# Mutating a minibinder against the ribosomal silencing factor RsfS

Our target is RsfS from Eubacteriales, or possibly one domain of it: MDSKTMAMAAAKALYDRKGEHVDVIHVADMTIIADYMVLASGNSPIQVRALCDDLQEKMAEQGVDCIRLEGYASGRWIVCDYGDLLVHIFHKEEREFYNLERLWSDGGNVERYEG

We begin with this 92-residue minibinder: GYRYEIEAPDEGEILLYKQKENENGDEEFTAYLFVMEEGTYTLTLTVYEDDEDEPISEFDITVDDVEPGDAVKIVYDSNNPDAVDAKIEREN

The two are predicted to dock like this:
């Protein structure tokens, strides 16, 4: 599955599970870290972890396995590594503080996923 | 070729990293560290040869004066194996 198709599948999974402010960022021209980043917010650490669990289930149904997780236990900022896709699931407070979009957004490479 | 692994000092930090071969056939390794509290952070970069289980090198990388919101960028240059470059990029 190509990286864009993975990014959209991840965005859909997060959106369908009521993740808020689901954004897809094309970062391939800005860093070697990934081709795409998908960001979503949850209202509590429990919801953030639940979004991560459901994401992994939905991606696995499509044959895409998570390589590595970071930050799962705290539920404040979870990174799900899918190789050329990185999924960032934030508690809303951390989302606002780190404002990760400012690092890799140029104003034209961000799309809000709306279903 | 080489295989790289990087470890953060504590569980609260977020570490993003990737290894890719560039157009010249050199290996590029880049990492970003984000922290929840200000301080001095030491990361360990471990180098393995291909699929070997034993590391051939380990580097401790210390970055001072890191603040929440900073992106600490760590780059390893395969052409200078004794030099690991790490710096704080406050606008990246």
């Amino acid at each position: 599955m190509d990286s864009k198709t993975m990014a959209m599948a991840a965005a859909k999974a997060l959106y369908d599970r009521k993740g808020e402010h689901v954004d897809v960022i094309h970062v391939a021209d800005m860093t070697i870290i990934a081709d795409y980043m998908v960001l979503a917010s949850g209202n509590s650490p429990i919801q953030v972890r639940a979004l991560c669990d459901d994401l992994q289930e939905k991606m696995a149904e499509q044959g895409v396995d998570c390589i590595r997780l970071e930050g799962y236990a705290s539920g404040r900022w979870i990174v799900c590594d899918y190789g050329d896709l990185l999924v960032h699931i934030f508690h809303k407070e951390e989302r606002e503080f780190y404002n990760l979009e400012r690092l890799w957004s140029d104003g034209g490479n961000v799309e809000r996923y709306e279903g | 070729g080489y295989r790289y692994e990087i470890e953060a000092p504590d569980e609260g930090e977020i570490l993003l990293y990737k290894q890719k071969e560039n157009e010249n056939g050199d290996e590029e390794f880049t990492a970003y560290l984000f922290v929840m509290e200000e301080g001095t952070y030491t990361l360990t970069l471990t180098v393995y040869e291909d699929d070997e289980d034993e590391p051939i090198s380990e580097f401790d990388i210390t970055v001072d004066d890191v603040e929440p919101g900073d992106a600490v960028k760590i780059v390893y240059d395969s052409n200078n194996p004794d030099a690991v470059d790490a710096k704080i990029e406050r606008e990246n």

The site on the target spans a strand surface (Arg68, Glu70, Trp77, Val79, Leu86, His88), a helical region (Phe97, Tyr98, Leu100, Arg102, Leu103, Trp104) and loops bearing Ile32, Ile33 and Gly83. The binder meets it mainly with its second and third strands.

Every structure and binding verdict here comes from prediction, and nothing has been measured. Each trial is compared with the parent sequence, meaning the best design up to that point.

## M36H+E91N

We change two loop residues of the binder. Met36 rests against the target's Tyr98, while Glu91 has no lasting contact. Against the target, the pair is a predicted improvement on the parent sequence, and we keep both mutations.

His36 now meets Phe97, and Asn91 lies against Asn99. Elsewhere, the binder's Lys20 reaches Ile32, Gly69 loses its backbone hydrogen bond to Arg102, and Ala71 eases away from Leu103. The binder may sit better along this edge, but we cannot credit either mutation alone.

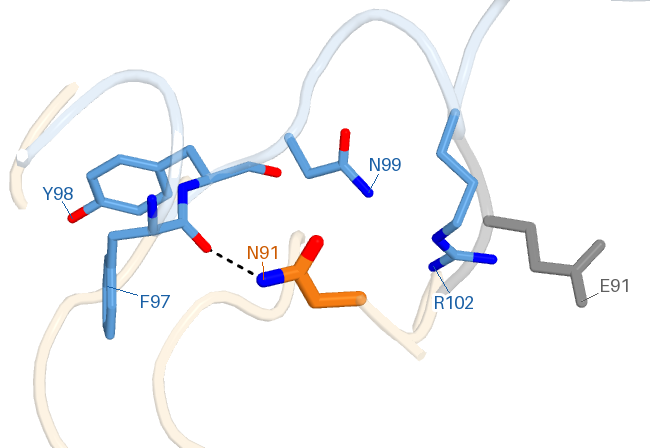
E91N near the target's Phe97, Tyr98, Asn99 and Arg102, with the old binder laid onto the new pose, the old side chain gray, the new one orange and target residues blue. Here and below, any dashes link polar atoms that lie close in one sampled model; the text goes by what most predictions agree on, which may be fewer bonds.

## P68L

Pro68, in a binder loop, leans on the target's Phe97. The P68L variant probably binds about equally well, so the parent sequence stands. Leucine touches the same ring, which suggests that either nonpolar side chain can serve.

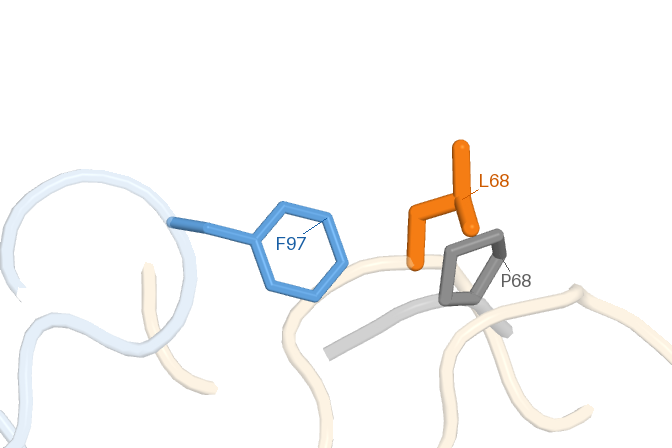
P68L beside the target's Phe97.

## Y41K

Tyr41 sits on the binder's fourth strand, with no steady contact to the target. The short version for Y41K: likely better binding, and we carry it forward. Lys41 makes no steady contact either, so the interface offers no explanation. An indirect effect through fold or charge is possible.

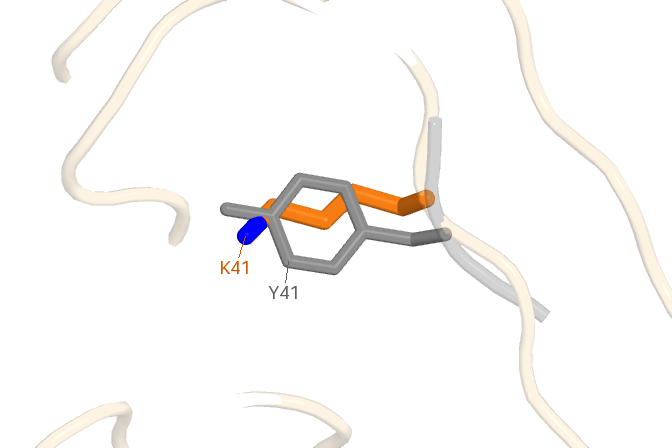
Y41K, with no target residue close enough to draw.

## N24D

Asn24 is a binder loop residue that does not engage the target. When introduced into this binder, N24D has no predicted effect on binding, and we leave it behind. The aspartate also stays clear, so its charge presumably has little to act on.

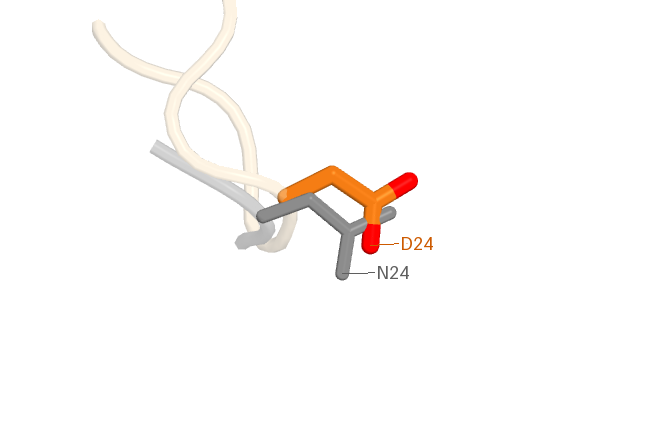
N24D, with no target residue near enough to show.

## I14V+E89A

The binder's Ile14, in a loop, touches the target's Trp77, and Glu89, on the seventh strand, lies against Leu103. In the I14V+E89A variant, predicted recognition of the target is intact, and the parent sequence stays.

Val14 still reaches Trp77, whereas Ala89 only grazes Leu103. Full contact at position 89 seems dispensable, at least alongside this valine.

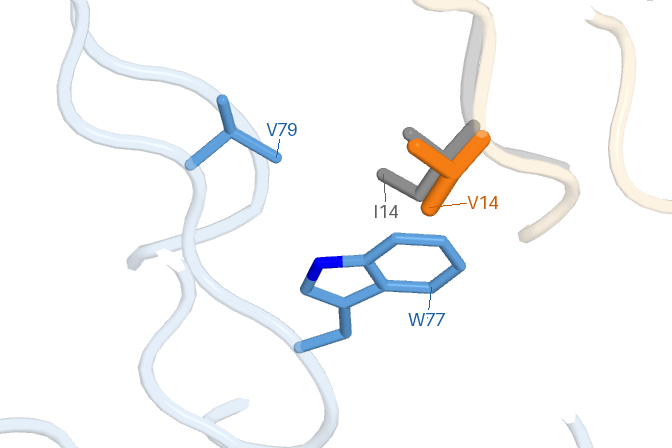
I14V next to the target's Trp77 and Val79.

## R90K

Arg90, in the binder's terminal loop, has no stable partner on the target. Our entry for R90K reads: no predicted change from the parent sequence, which we retain.

The backbones of Lys90, Gly69 and Glu89 gain hydrogen bonds to the target's Arg102, and Asn91 gains one to the backbone of Phe97. Meanwhile, the binder's Tyr32 loses its bond to Thr31, Phe34 leaves Trp104, and His36 leaves Phe97. These gains and losses may simply cancel.

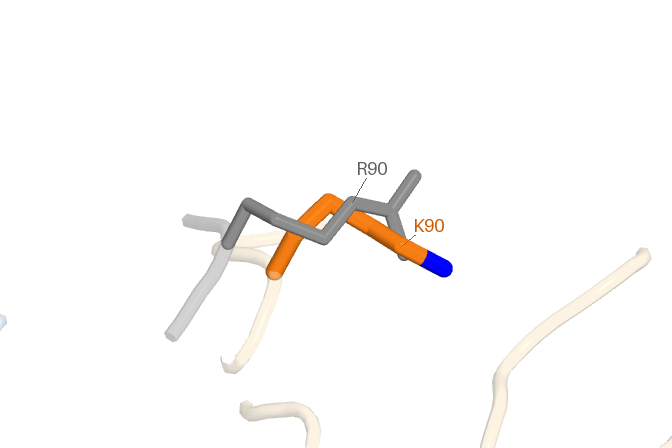
R90K, with no target residue close enough to draw.

## A71I

Ala71, on the binder's sixth strand, just brushes the target's Leu103. The A71I variant probably binds much worse, and we drop it.

Isoleucine does pack against Leu103, and the binder's Asn91 gains a hydrogen bond to the backbone of Asn99. But Thr30 loses the target's Ile33, and His36 loses Phe97. One reading is that the branched side chain needs more room than it has and shifts the binder.

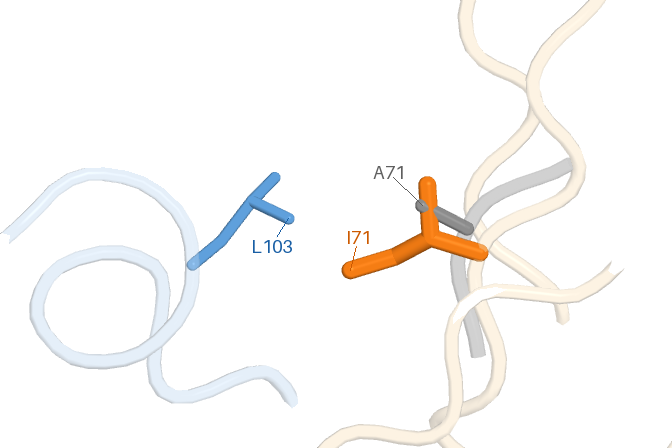
A71I facing the target's Leu103.

## E89V

We return to the binder's Glu89 and its contact with the target's Leu103. The short version for E89V: likely no change, so the parent sequence holds. Valine keeps that contact, suggesting that glutamate's charge contributes little here.

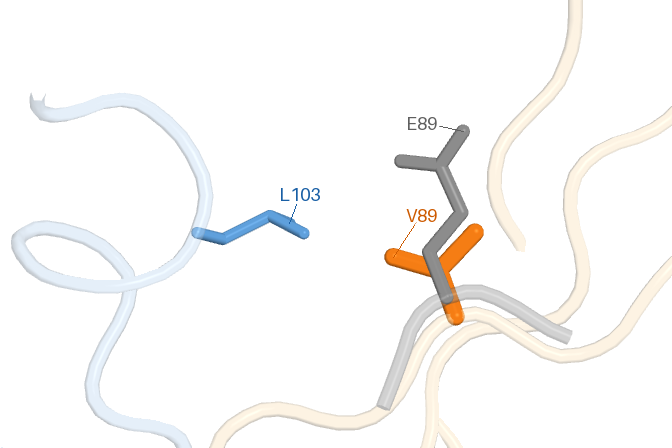
E89V beside the target's Leu103.

## K18L+F34W

Lys18, on the binder's second strand, lies across the target's Ile32 and Ile33 and hydrogen-bonds to the backbone of Gly83. Phe34, on the third strand, nestles among Trp77, Tyr98, Leu100, Leu103 and Trp104. Together, K18L+F34W is predicted to impair binding severely, and we discard it.

No reliable pose emerges, so we cannot read new contacts. Leucine's side chain cannot donate a hydrogen bond, and tryptophan may overfill the pocket. Either or both could be responsible.

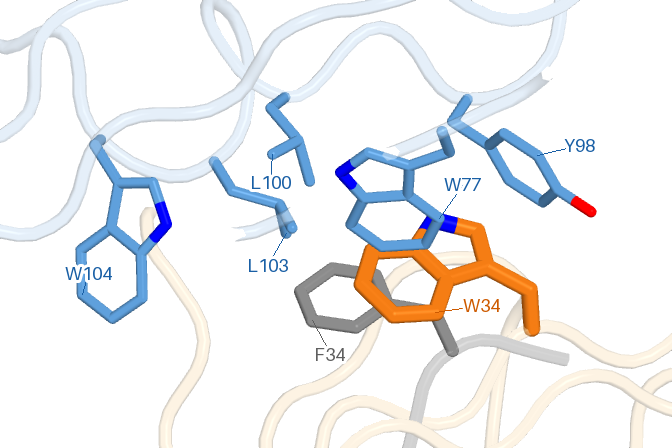
F34W among the target's Trp77, Tyr98, Leu100, Leu103 and Trp104.

## E28I

Glu28, on the binder's third strand, touches the target's Ile32. In the E28I variant, recognition is expected to stay about the same, and we keep the parent sequence.

Ile28 meets the same residue, while the binder's Asn91 gains a hydrogen bond to the backbone of Asn99 and His36 leaves Phe97. Glutamate's own methylene groups may already supply what this spot needs.

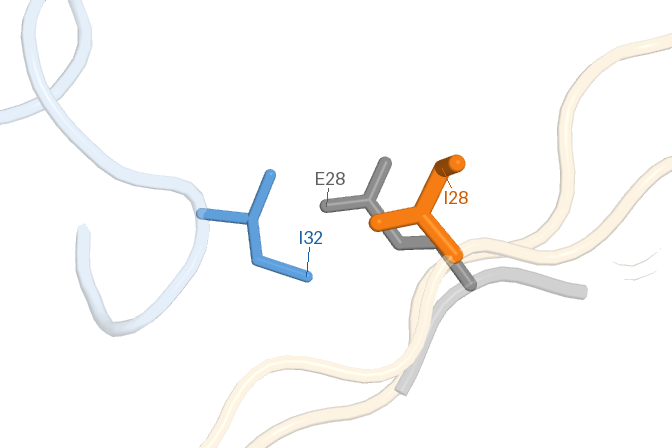
E28I against the target's Ile32.

## K18H

Now we change only the binder's Lys18, which touches the target's Ile32, Ile33 and Gly83. The entry for K18H is a predicted regression from the parent sequence, so we pass on it.

Histidine keeps Ile33 but loses both Ile32 and the hydrogen bond to Gly83. A new bond from the binder's Asn91 to the backbone of Asn99 does not make up the difference. Lysine probably fits because its long chain covers the isoleucines while its amine reaches the backbone beyond.

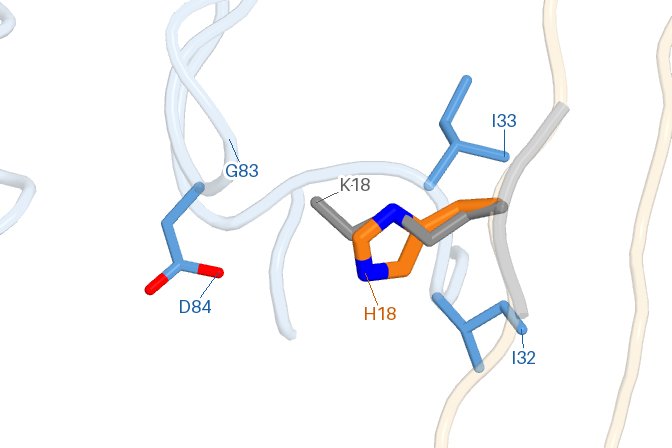
K18H near the target's Ile32, Ile33, Gly83 and Asp84.

## L16R

Leu16, on the binder's second strand, sits against the target's Val79 and His88. The L16R variant probably binds far worse, and we set it aside.

Arginine keeps Val79 and forms a salt bridge with Glu70, but it loses His88 and comes close to the positive Arg68. The binder's Tyr17 also loses Arg68, and His36 loses Phe97. Repulsion, together with the cost of placing a charge on a largely nonpolar patch, probably outweighs the salt bridge.

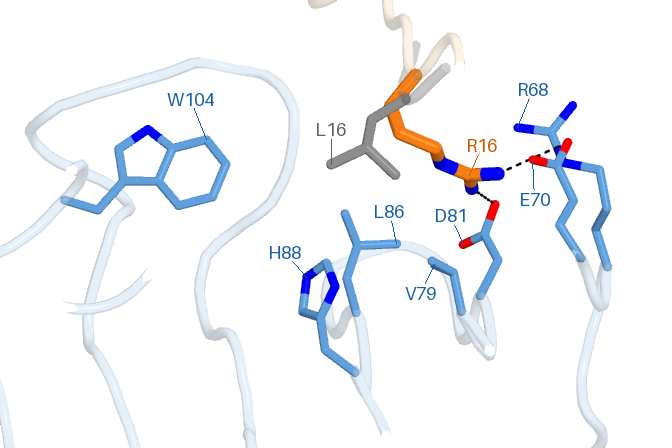
L16R with the target's Arg68, Glu70, Val79, His88 and neighboring residues.

## F34L

Here the binder's Phe34, in the pocket lined by the target's Trp77, Tyr98, Leu100, Leu103 and Trp104, changes alone. The short version for F34L: likely much worse binding, and phenylalanine stays.

Leucine reaches only Trp77 and Leu100, and the binder's Lys18 slips off Ile32. Being hydrophobic is apparently not enough. The pocket seems to need the size and flat shape of the phenyl ring.

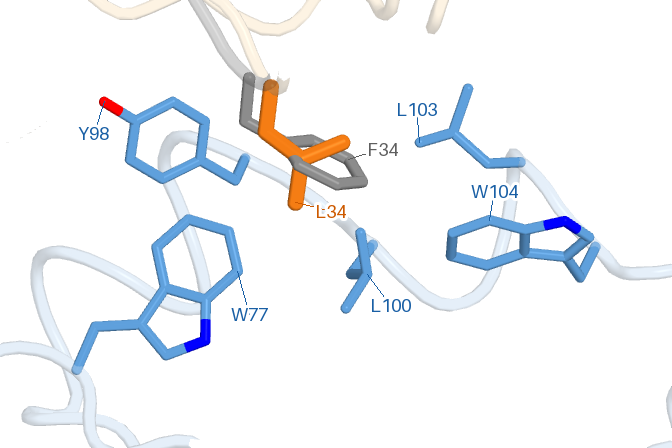
F34L amid the target's Trp77, Tyr98, Leu100, Leu103 and Trp104.

## V35L

Next along that binder strand, Val35 only skims the target's Phe97 and Tyr98. When introduced, V35L has essentially no predicted effect on binding, and we do not adopt it.

Leucine skims the same rings, and the binder's Phe34 loses Trp104. Neighbors on a strand point opposite ways, so this side chain probably faces away from the pocket.

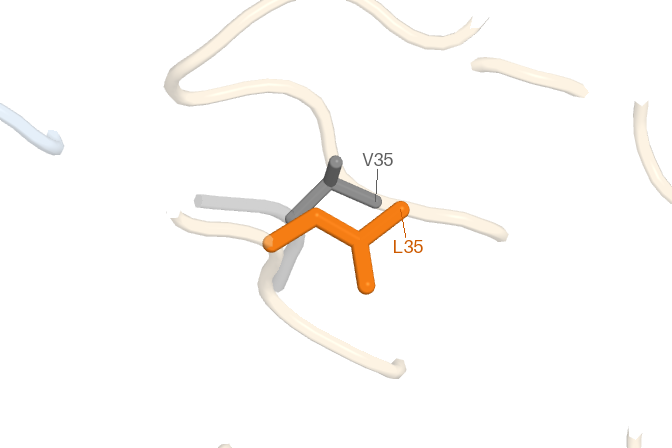
V35L, with no target residue near enough to show.

## K18E+Y32N

We pair a charge reversal at the binder's Lys18, partner of the target's Ile32, Ile33 and Gly83, with a change at Tyr32. This third-strand tyrosine hydrogen-bonds to Thr31 and touches Thr31, Ile33, Leu103 and Trp104. In the K18E+Y32N variant, predicted recognition is far poorer, and the parent sequence remains.

The binder cannot be placed with confidence. Glutamate cannot replace lysine as a hydrogen-bond donor and may be repelled by the target's Asp84, while asparagine gives up a broad ring. We cannot separate the two effects.

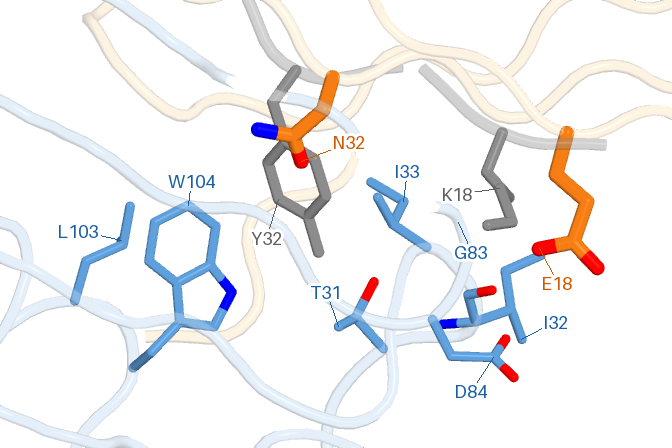
Y32N and K18E near the target's Thr31, Ile32, Ile33, Gly83, Asp84, Leu103 and Trp104.

## I14L+E89D

We revisit the binder's Ile14, against the target's Trp77, and Glu89, against Leu103. Our entry for I14L+E89D is a predicted step down from the parent sequence, so neither mutation is kept.

Leu14 touches both Trp77 and Val79. Asp89 keeps Leu103 and adds a salt bridge and a backbone hydrogen bond to Arg102. The binder's Tyr17, Tyr32 and Asn91 gain hydrogen bonds too, while Phe34 loses Trp104. These contacts do not explain the decline, and they remind us that a busier interface need not be a better one.

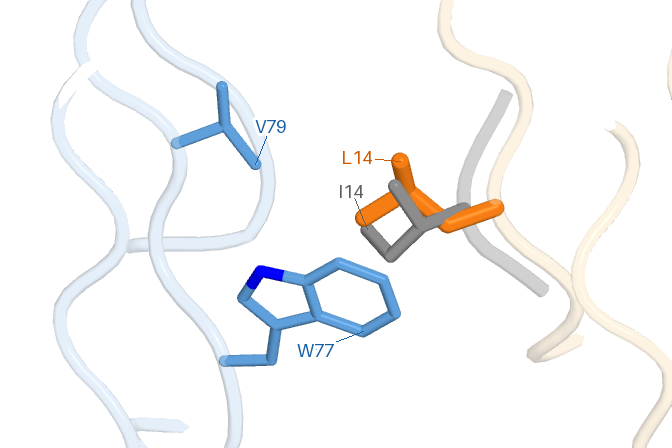
I14L beside the target's Trp77 and Val79.

## Y17N+F34H

Tyr17, on the binder's second strand, lies against the target's Arg68, and Phe34 fills the pocket around Trp77 and Leu100. The Y17N+F34H variant probably binds much worse, and we leave it out.

The prediction settles on no dependable pose. A smaller, more polar histidine plausibly suits the pocket poorly, in keeping with F34L, but removing the ring beside Arg68 may contribute too.

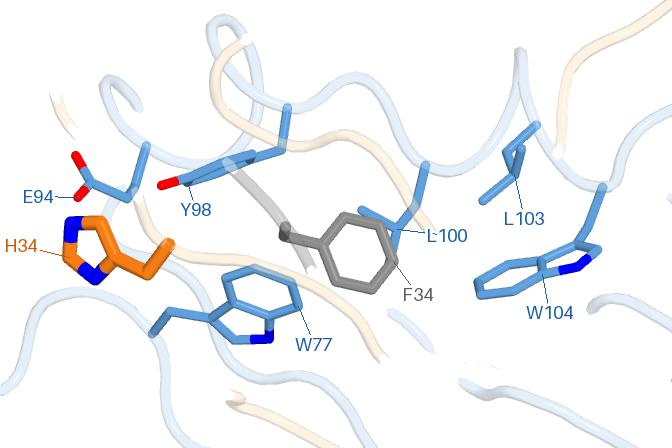
F34H, with the variant laid onto the earlier design's pose, near the target's Trp77, Glu94, Tyr98, Leu100, Leu103 and Trp104.

## A8G

Ala8 lies in a binder loop and makes no lasting contact with the target. The short version for A8G: likely better binding, and it joins the parent sequence.

Glycine makes no steady contact either, while the binder's Phe34 loses Trp104 and His36 loses Phe97. The contacts do not account for the gain. Extra backbone freedom might help, but that is a guess.

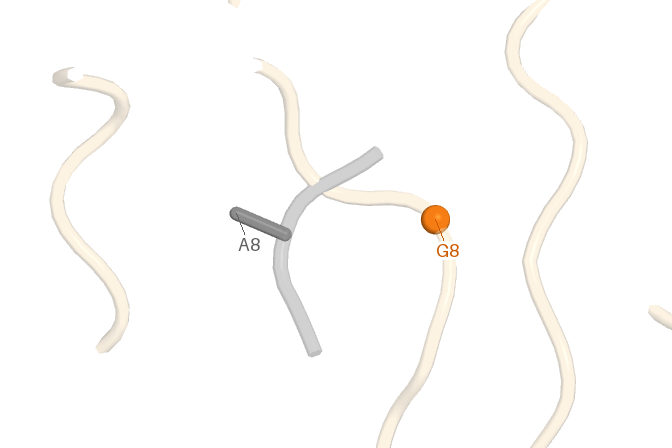
A8G, with the old binder laid onto the new pose and no target residue close enough to draw.

## The resulting design

Our best design carries A8G+M36H+Y41K+E91N: GYRYEIEGPDEGEILLYKQKENENGDEEFTAYLFVHEEGTKTLTLTVYEDDEDEPISEFDITVDDVEPGDAVKIVYDSNNPDAVDAKIERNN

It is predicted to bind far better than the starting design, with a confidently modelled interface. Its Asn91 now lies against the target's Tyr98 and Asn99 and hydrogen-bonds with both.

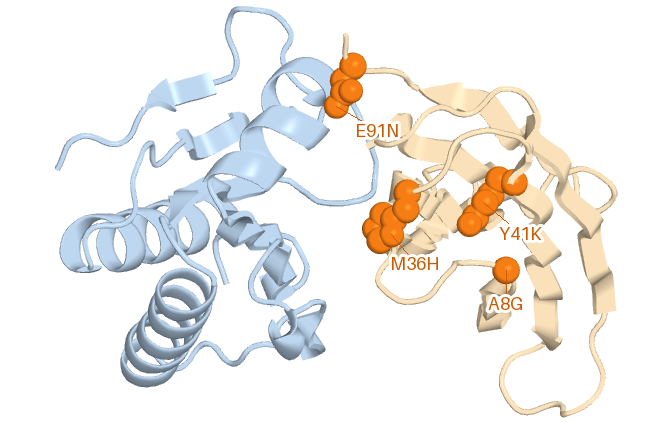
The whole final complex, with the target pale blue, the binder pale orange and side chains that differ from the start as orange spheres.

## What RsfS asks of a binder

The predictions favor an interface carried by the binder's second and third strands. They favor phenylalanine at 34 for the pocket of Trp77, Tyr98, Leu100 and Leu103, and a nonpolar leucine at 16 against Val79 and His88. At 18 they favor lysine, long enough to cross Ile32 and Ile33 and bond to Gly83. Tyrosines at 17 and 32 look worth preserving, though neither was changed alone.

Around that core, they favor a small residue at 71 and the pairing of His36 with Asn91. Gly8 and Lys41 are favored too, for reasons the contacts do not reveal. Positions 24, 28, 35, 68 and 90 tolerate the substitutions tried, and 89 accepts valine.

They argue against shrinking the side chain at 34, shortening it at 18, adding bulk at 71, or placing a positive charge at 16 beside the target's Arg68, even when it brings a new salt bridge.